# Mutating a minibinder against the ATP-binding domain of DbpA

The surface covered by the binder was a largely helical face of the ATP-binding domain of DbpA, an RNA helicase from Escherichia coli. Target residues L1, P2, L5, A22, L26, L61, F64 and L65 formed a nonpolar stretch, bordered by Q30 and the charged E57, R60 and R63. The 78-residue binder lay across it with two helices and their connecting loop.

Target sequence: LPAILAGKDVRVQAKTGSGKTAAFGLGLLQQIDASLFQTQALVLCPTRELADQVAGELRRLARFLPNTKILTLCGGQPFGMQRDSLQHAPHIIVATPGRLLDHLQKGTVSLDALNTLVMDEADRMLDMGFSDAIDDVIRFAPASRQTLLFSATWPEAIAAISGRVQRDPLAI

Starting binder sequence: PETPDEEYERYFNLIMEIARSGLVSPRARRRYYEMADRTIEILEEELAEEEANGNGNGSGSASERRRYLRRMRRRRRQ

Predicted starting complex, target first:
């Protein structure tokens, strides 16, 4: 957690359900400027179920802060409803890679103000075939961002993604 | 599974640990102390509402909540 607070990129080997959402959530929430109506944090998740769980925990943490808008963008919901919700940019997006990329390509989401990117359960996202979508999402994000990568396992494919999306990350 | 009260006490303890770590900027530390203070405030408001409605009168839940609120306040003052 201290490395997250210092603004360093980190890679974390952690089991599913290990309480990691509070750890990265407190870090990213303290950096949010609620008066700035631009997306400032993005969490990528492998499934809608994990995205809903993460968004729920972030909303409970955000109860203690000024109004912070959190939106989930996942497949299985109508694109048009999500587009309508995006008319006022949320501070935090929690998304699956494919649906987020669709929004980015259509211009309904901008990551120009992003300061923190979190990849949660990255090994599952690779197993589900999201590697190309993740790379494409990264192209829309500022290079200056802090990138946090959480994964239960650390195969060569995960190390390769870390090398592409992070800068000198601390391993935890 | 964790109850809502247990979840909020865990968040409070983590917030205090971060704020006192010496590893955060003065701005971040102020925000974390604000979060901690707001956590206590919310839980005190909820307890006061329960006691006013009579739902928590003499119940183990209200007594337990008063106990962890005292712990949280003590920690905050340190």
């Amino acid at each position: 957690l201290p490395a997250i607070l210092a603004g360093k990129d980190v890679r974390v080997q952690a089991k599913t359900g290990s309480g990691k959402t509070a750890a990265f959530g407190l870090g990213l929430l303290q950096q949010i400027d609620a008066s700035l109506f631009q997306t400032q944090a993005l969490v990528l998740c492998p499934t809608r179920e994990l995205a809903d769980q993460v968004a729920g925990e972030l909303r409970r943490l955000a109860r203690f802060l000024p109004n912070t808008k959190i939106l989930t963008l996942c497949g299985g919901q109508p694109f048009g409803m999500q587009r309508d919700s995006l008319q006022h940019a949320p501070h935090i997006i929690v998304a699956t890679p494919g649906r987020l990329l669709d929004h980015l390509q259509k211009g309904t989401v901008s990551l120009d103000a992003l300061n923190t990117l979190v990849m949660d359960e990255a090994d599952r996202m690779l197993d589900m075939g999201f590697s190309d979508a993740i790379d494409d999402v990264i192209r829309f994000a500022p290079a200056s961002r802090q990138t946090l990568l959480f994964s239960a396992t650390w195969p060569e494919a995960i190390a390769a993604i870390s090398g592409r999306v992070q800068r000198d990350p601390l391993a935890i | 599974p964790e109850t809502p009260d247990e979840e909020y006490e865990r968040y409070f303890n983590l917030i205090m640990e971060i704020a006192r770590s010496g590893l955060v900027s003065p701005r971040a530390r102020r925000r974390y102390y604000e979060m901690a203070d707001r956590t206590i405030e919310i839980l005190e408001e909820e307890l006061a509402e329960e006691e006013a409605n009579g739902n928590g009168n003499g119940s183990g839940s209200a007594s337990e909540r008063r106990r962890y609120l005292r712990r949280m306040r003590r920690r905050r003052r340190q």

All structures and binding outcomes described here came from computation, not experiment. Each candidate was made from, and compared with, the best design so far, called the working design.

## I15L and E46Q

In the binder's first helix, I15 packed against target L26; in the second, E46 formed a salt bridge with target R63. Predicted binding after I15L and E46Q was reduced, and both were discarded. The candidate could not be placed confidently on the target, so the cause remained unclear.

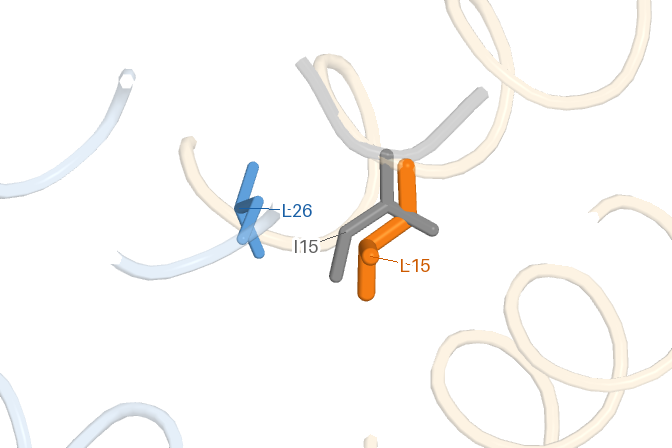
The I15L mutation beside target L26, with the old side chain in gray, the new one in orange and target residues in blue. In every panel, a dashed line is a polar contact in that particular model; some don't hold up in repeat predictions, and the text doesn't count them.

## R31F

R31, in the second helix, lay against target Q30 and hydrogen-bonded to the backbone of target I32. The predictions made R31F a winner by a wide margin, and it entered the working design. The phenylalanine packed against target L29, Q30 and L65, while binder A28 and M35 gained contacts with target Q30 and L26, respectively. Covering these leucines with a nonpolar ring probably outweighed the lost hydrogen bond.

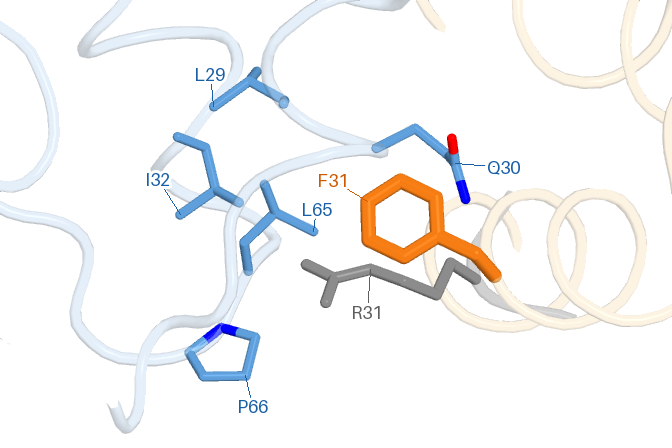
R31F with target L29, Q30, I32, L65 and P66.

## E7K and R38K

E7, in the first helix, formed a salt bridge with target R60 but also sat near the like-charged target E57. R38, in the second, rested on target F64. Under E7K and R38K, predicted affinity moved downward, and neither was kept. K38 still touched F64 and binder Y8 gained contact with R60, but K7 put a positive charge beside that arginine. Repulsion was a plausible cause, although the mutations were not separated here.

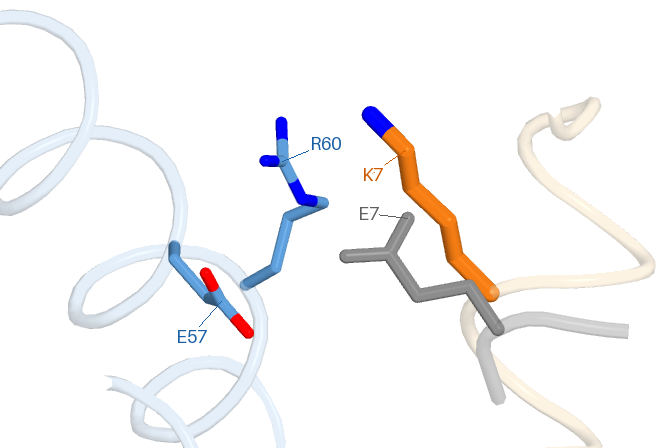
E7K with target E57 and R60.

## E7Y

This candidate replaced only E7, the partner of target R60. Modelled binding after E7Y fell sharply, and the glutamate stayed. Tyrosine packed against R60 but could not form a salt bridge. Binder I15 and I18 also lost target L26, and A28 lost target Q30, suggesting a disturbance well beyond the mutated site.

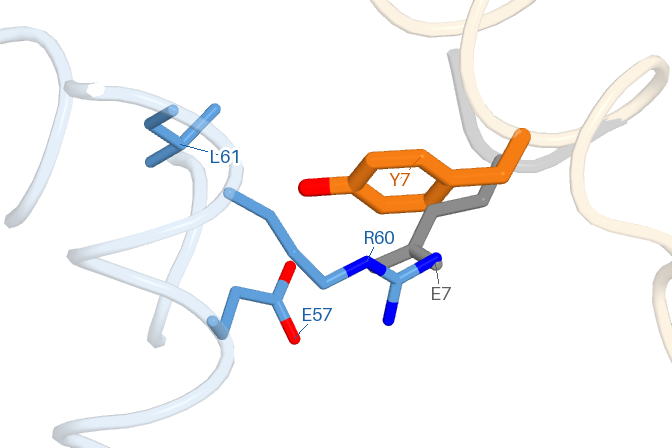
E7Y with target E57, R60 and L61.

## Y11F, L14M, L23H and Y32W

In the first helix, Y11 touched target A22 and L61 and hydrogen-bonded to E57, while L14 touched target L26. Loop residue L23 met target P2. Y32, in the second helix, packed against target L5, L26 and Q30 and hydrogen-bonded to the L26 backbone. The four mutations together were a heavy loser for predicted binding and were dropped. No reliable bound arrangement emerged, and no single mutation could be blamed.

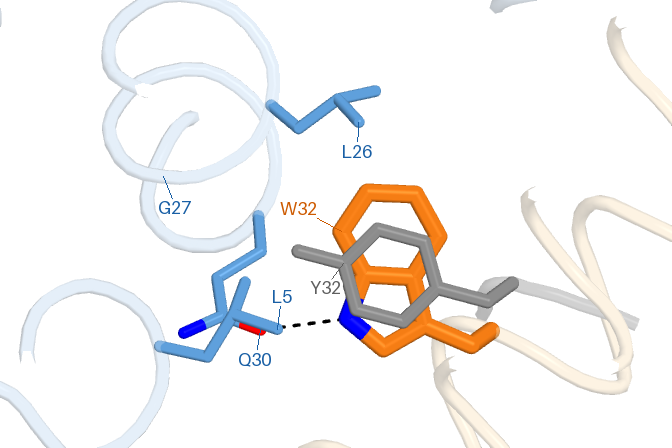
Y32W with target L5, L26, G27 and Q30.

## I15V

Binder I15, which contacted target L26, was shortened by one carbon. Under I15V, expected affinity declined, so isoleucine was retained. Valine still reached L26, and the contacts offered no clear explanation; the smaller side chain may have filled the space less well.

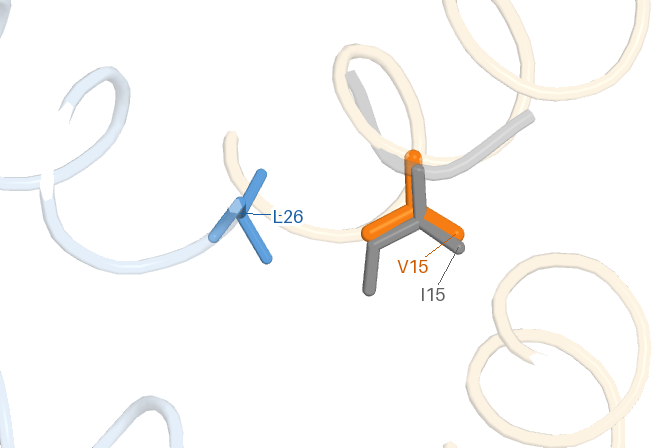
I15V with target L26.

## Y8Q and T39I

Y8, in the first helix, and T39, in the second, both packed against target F64, and Y8 also hydrogen-bonded to target R63. Predicted binding after Y8Q and T39I improved, and both were carried forward. Each new side chain touched F64, but the hydrogen bond disappeared. Isoleucine plausibly suited the aromatic ring better than polar threonine, though neither mutation was tested alone.

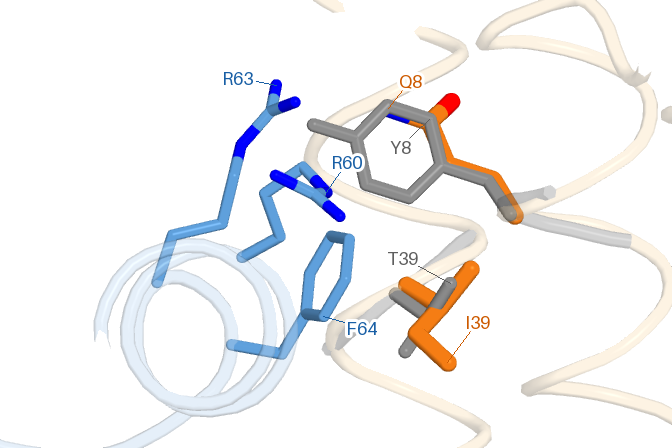
Y8Q and T39I with target R60, R63 and F64.

## E7I

Binder E7, still paired with target R60, was exchanged for a branched nonpolar residue. E7I was a loser for computed binding and was set aside. Isoleucine only grazed R60. As with lysine and tyrosine, losing the charge pair probably cost more than escaping target E57 gained.

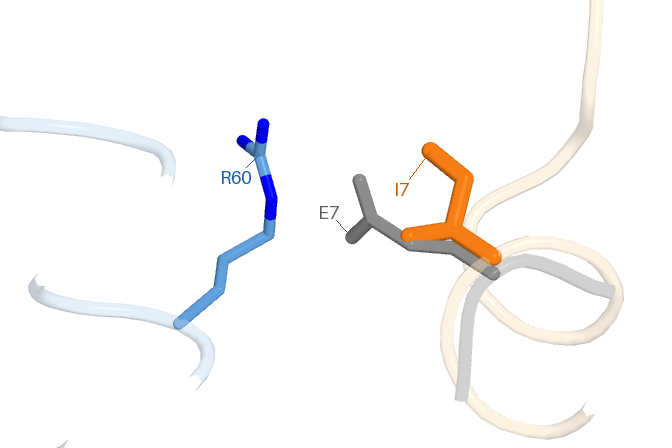
E7I with target R60.

## Y11F, F31M, Y32F and E46A

Binder Y11 and Y32 hydrogen-bonded to target E57 and the L26 backbone, respectively. F31 covered target L29, Q30 and L65, and E46 paired with target R63. Under these four mutations, predicted affinity dropped steeply, and none was adopted.

M31 and F32 kept their packing partners, and F11 lay against target L26, L61 and F64. However, both hydrogen bonds and the salt bridge vanished, while binder E7 and L14 lost packing against target R60 and L26, respectively. The missing polar interactions may have helped position the helices, but their individual contributions were unresolved.

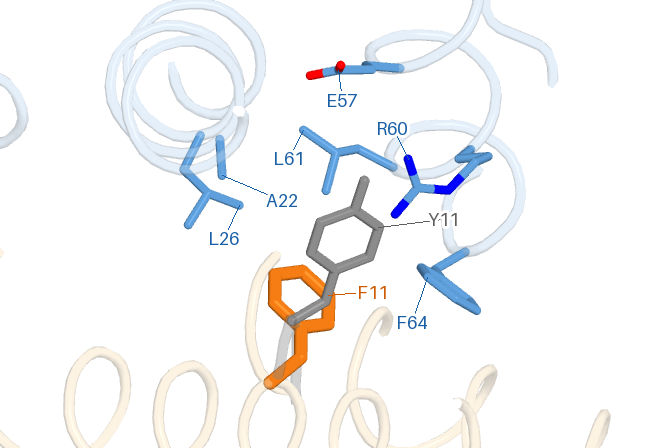
Y11F with target A22, L26, E57, R60, L61 and F64.

## V24M and A28K

Loop residue V24 touched target L5, and A28, in the second helix, touched target Q30. Modelled binding after V24M and A28K was essentially unchanged, and the working design stood. K28 kept the Q30 contact and hydrogen-bonded to the L5 backbone, but M24 scarcely reached L5. Binder L14 and I18 also lost target L1 and L5, respectively, so gains and losses may have cancelled.

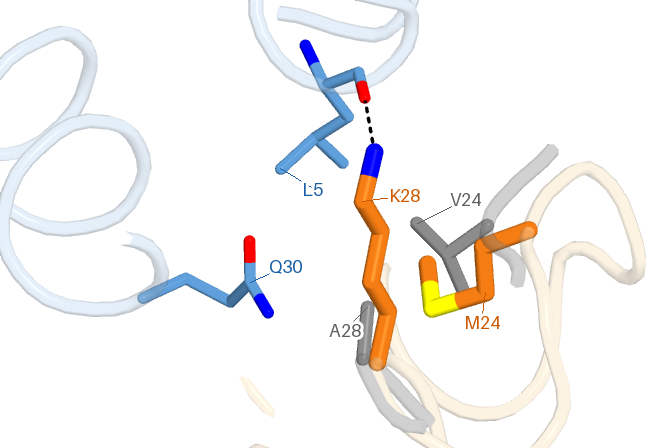
V24M and A28K with target L5 and Q30.

## I18F

I18, in the first helix, packed against target L1, L5 and L26. I18F was a predicted winner and joined the working design. The ring kept L5 and L26 and reached target A23, although both it and binder L14 lost touch with L1. A broader nonpolar side chain probably filled the space beside the small alanine more completely.

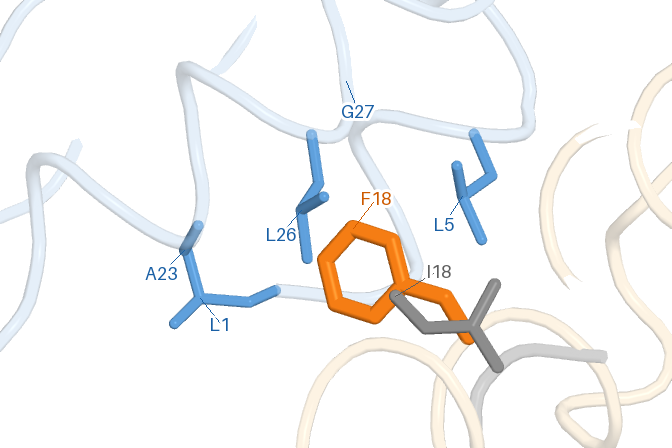
I18F with target L1, L5, A23, L26 and G27.

## L14V

Binder L14 now contacted target A22, A23 and L26. Under L14V, computed affinity moved downward, and leucine remained. Valine retained only L26, apparently being too short to reach the alanines.

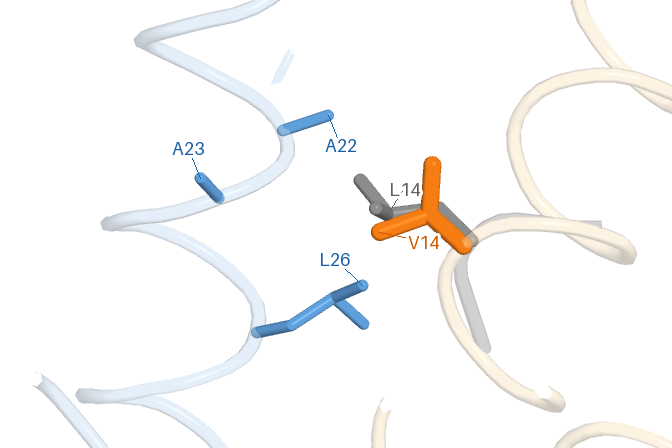
L14V with target A22, A23 and L26.

## E7K

Binder E7, salt-bridged to target R60, was again changed to lysine, this time alone. Predicted binding after E7K was reduced, and the mutation was rejected. K7 again lay near R60, supporting the inference that this position needed a negative charge.

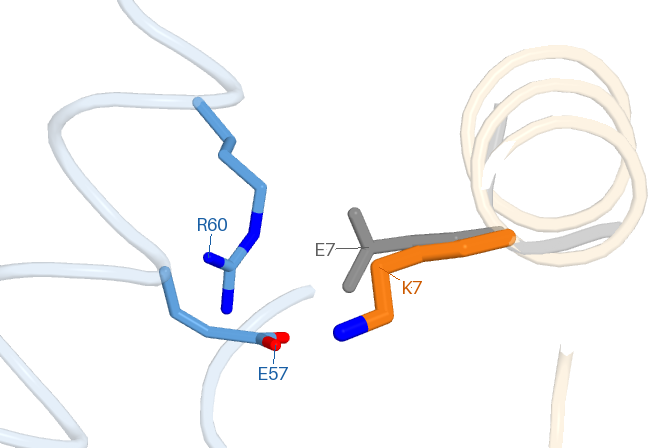
E7K with target E57 and R60.

## Q8F, L23N, I42M and L43M

Binder Q8 and I42 flanked target F64 from opposite helices, and loop residue L23 touched target P2. L43, in the second helix, made no consistent target contact. The combination was a winner for expected binding, and all four mutations were kept.

F8 packed against target R63 and F64, N23 met target L5 and A6, M42 stayed on F64, and M43 remained uninvolved. Binder Y11 gained target F64 but lost A22, while E7 gained a salt bridge to target R63 and no longer lay close to E57. Fuller packing around F64 and better charge pairing may both have helped, though no mutation could be credited individually.

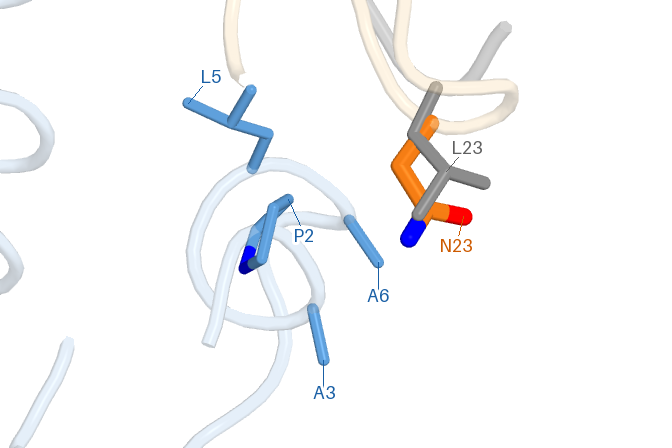
L23N with target P2, A3, L5 and A6.

## R27K

R27, in the second helix, hydrogen-bonded to target Q30, including its backbone. Under R27K, predicted affinity hardly moved, and arginine was retained. Lysine made no lasting target contact, while binder E17 gained one with target P2. The hydrogen bonds perhaps contributed little, or their loss was offset.

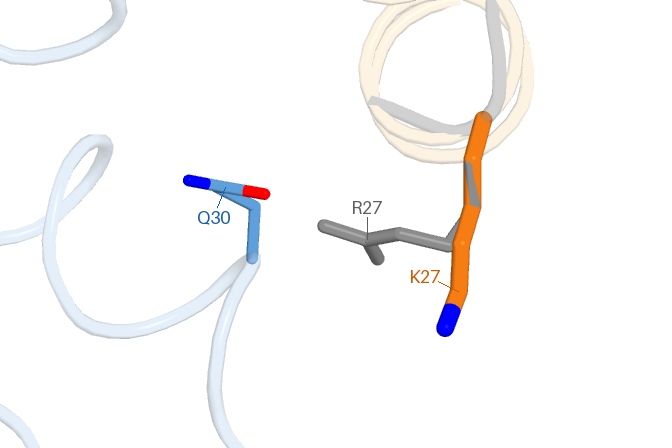
R27K with target Q30.

## The final design and the target's preferences

The best design overall carried Y8F, I18F, L23N, R31F, T39I, I42M and L43M relative to the start. Its interface was modelled with confidence, and its predicted binding was far better than that of the starting binder.

Final binder sequence: PETPDEEFERYFNLIMEFARSGNVSPRARRFYYEMADRIIEMMEEELAEEEANGNGNGSGSASERRRYLRRMRRRRRQ

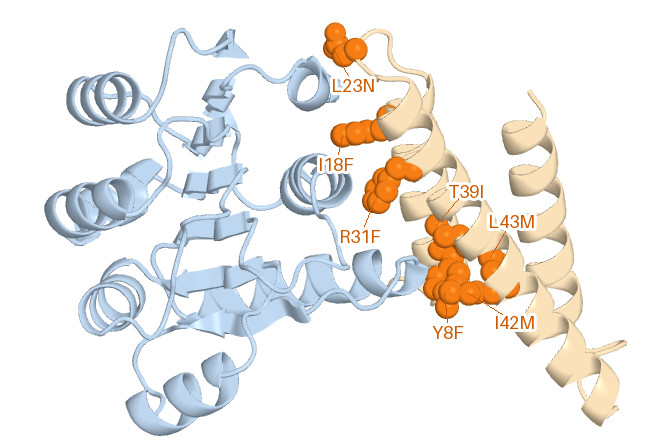
The final complex, with the target in pale blue, the binder in pale orange and side chains that differ from the start as orange spheres.

The predictions favored large nonpolar side chains over the target's leucines, most clearly binder F31 against target L29 and L65, and F18 against target L5, A23 and L26. Binder L14 and I15 were both preferred to the shorter valine. Around target F64, the favored arrangement included binder F8, M35, I39 and M42, although their separate contributions were not established.

At the polar border, the predictions favored glutamate at binder position 7, facing target R60 and R63. Binder Y11 and Y32 combined packing with hydrogen bonds to target E57 and the L26 backbone, and appeared worth preserving, though they were only ever replaced alongside other residues. The changes to avoid, on the computed evidence, were removing or reversing the charge at position 7, shortening the side chains at 14 and 15, and stripping several polar contacts at once.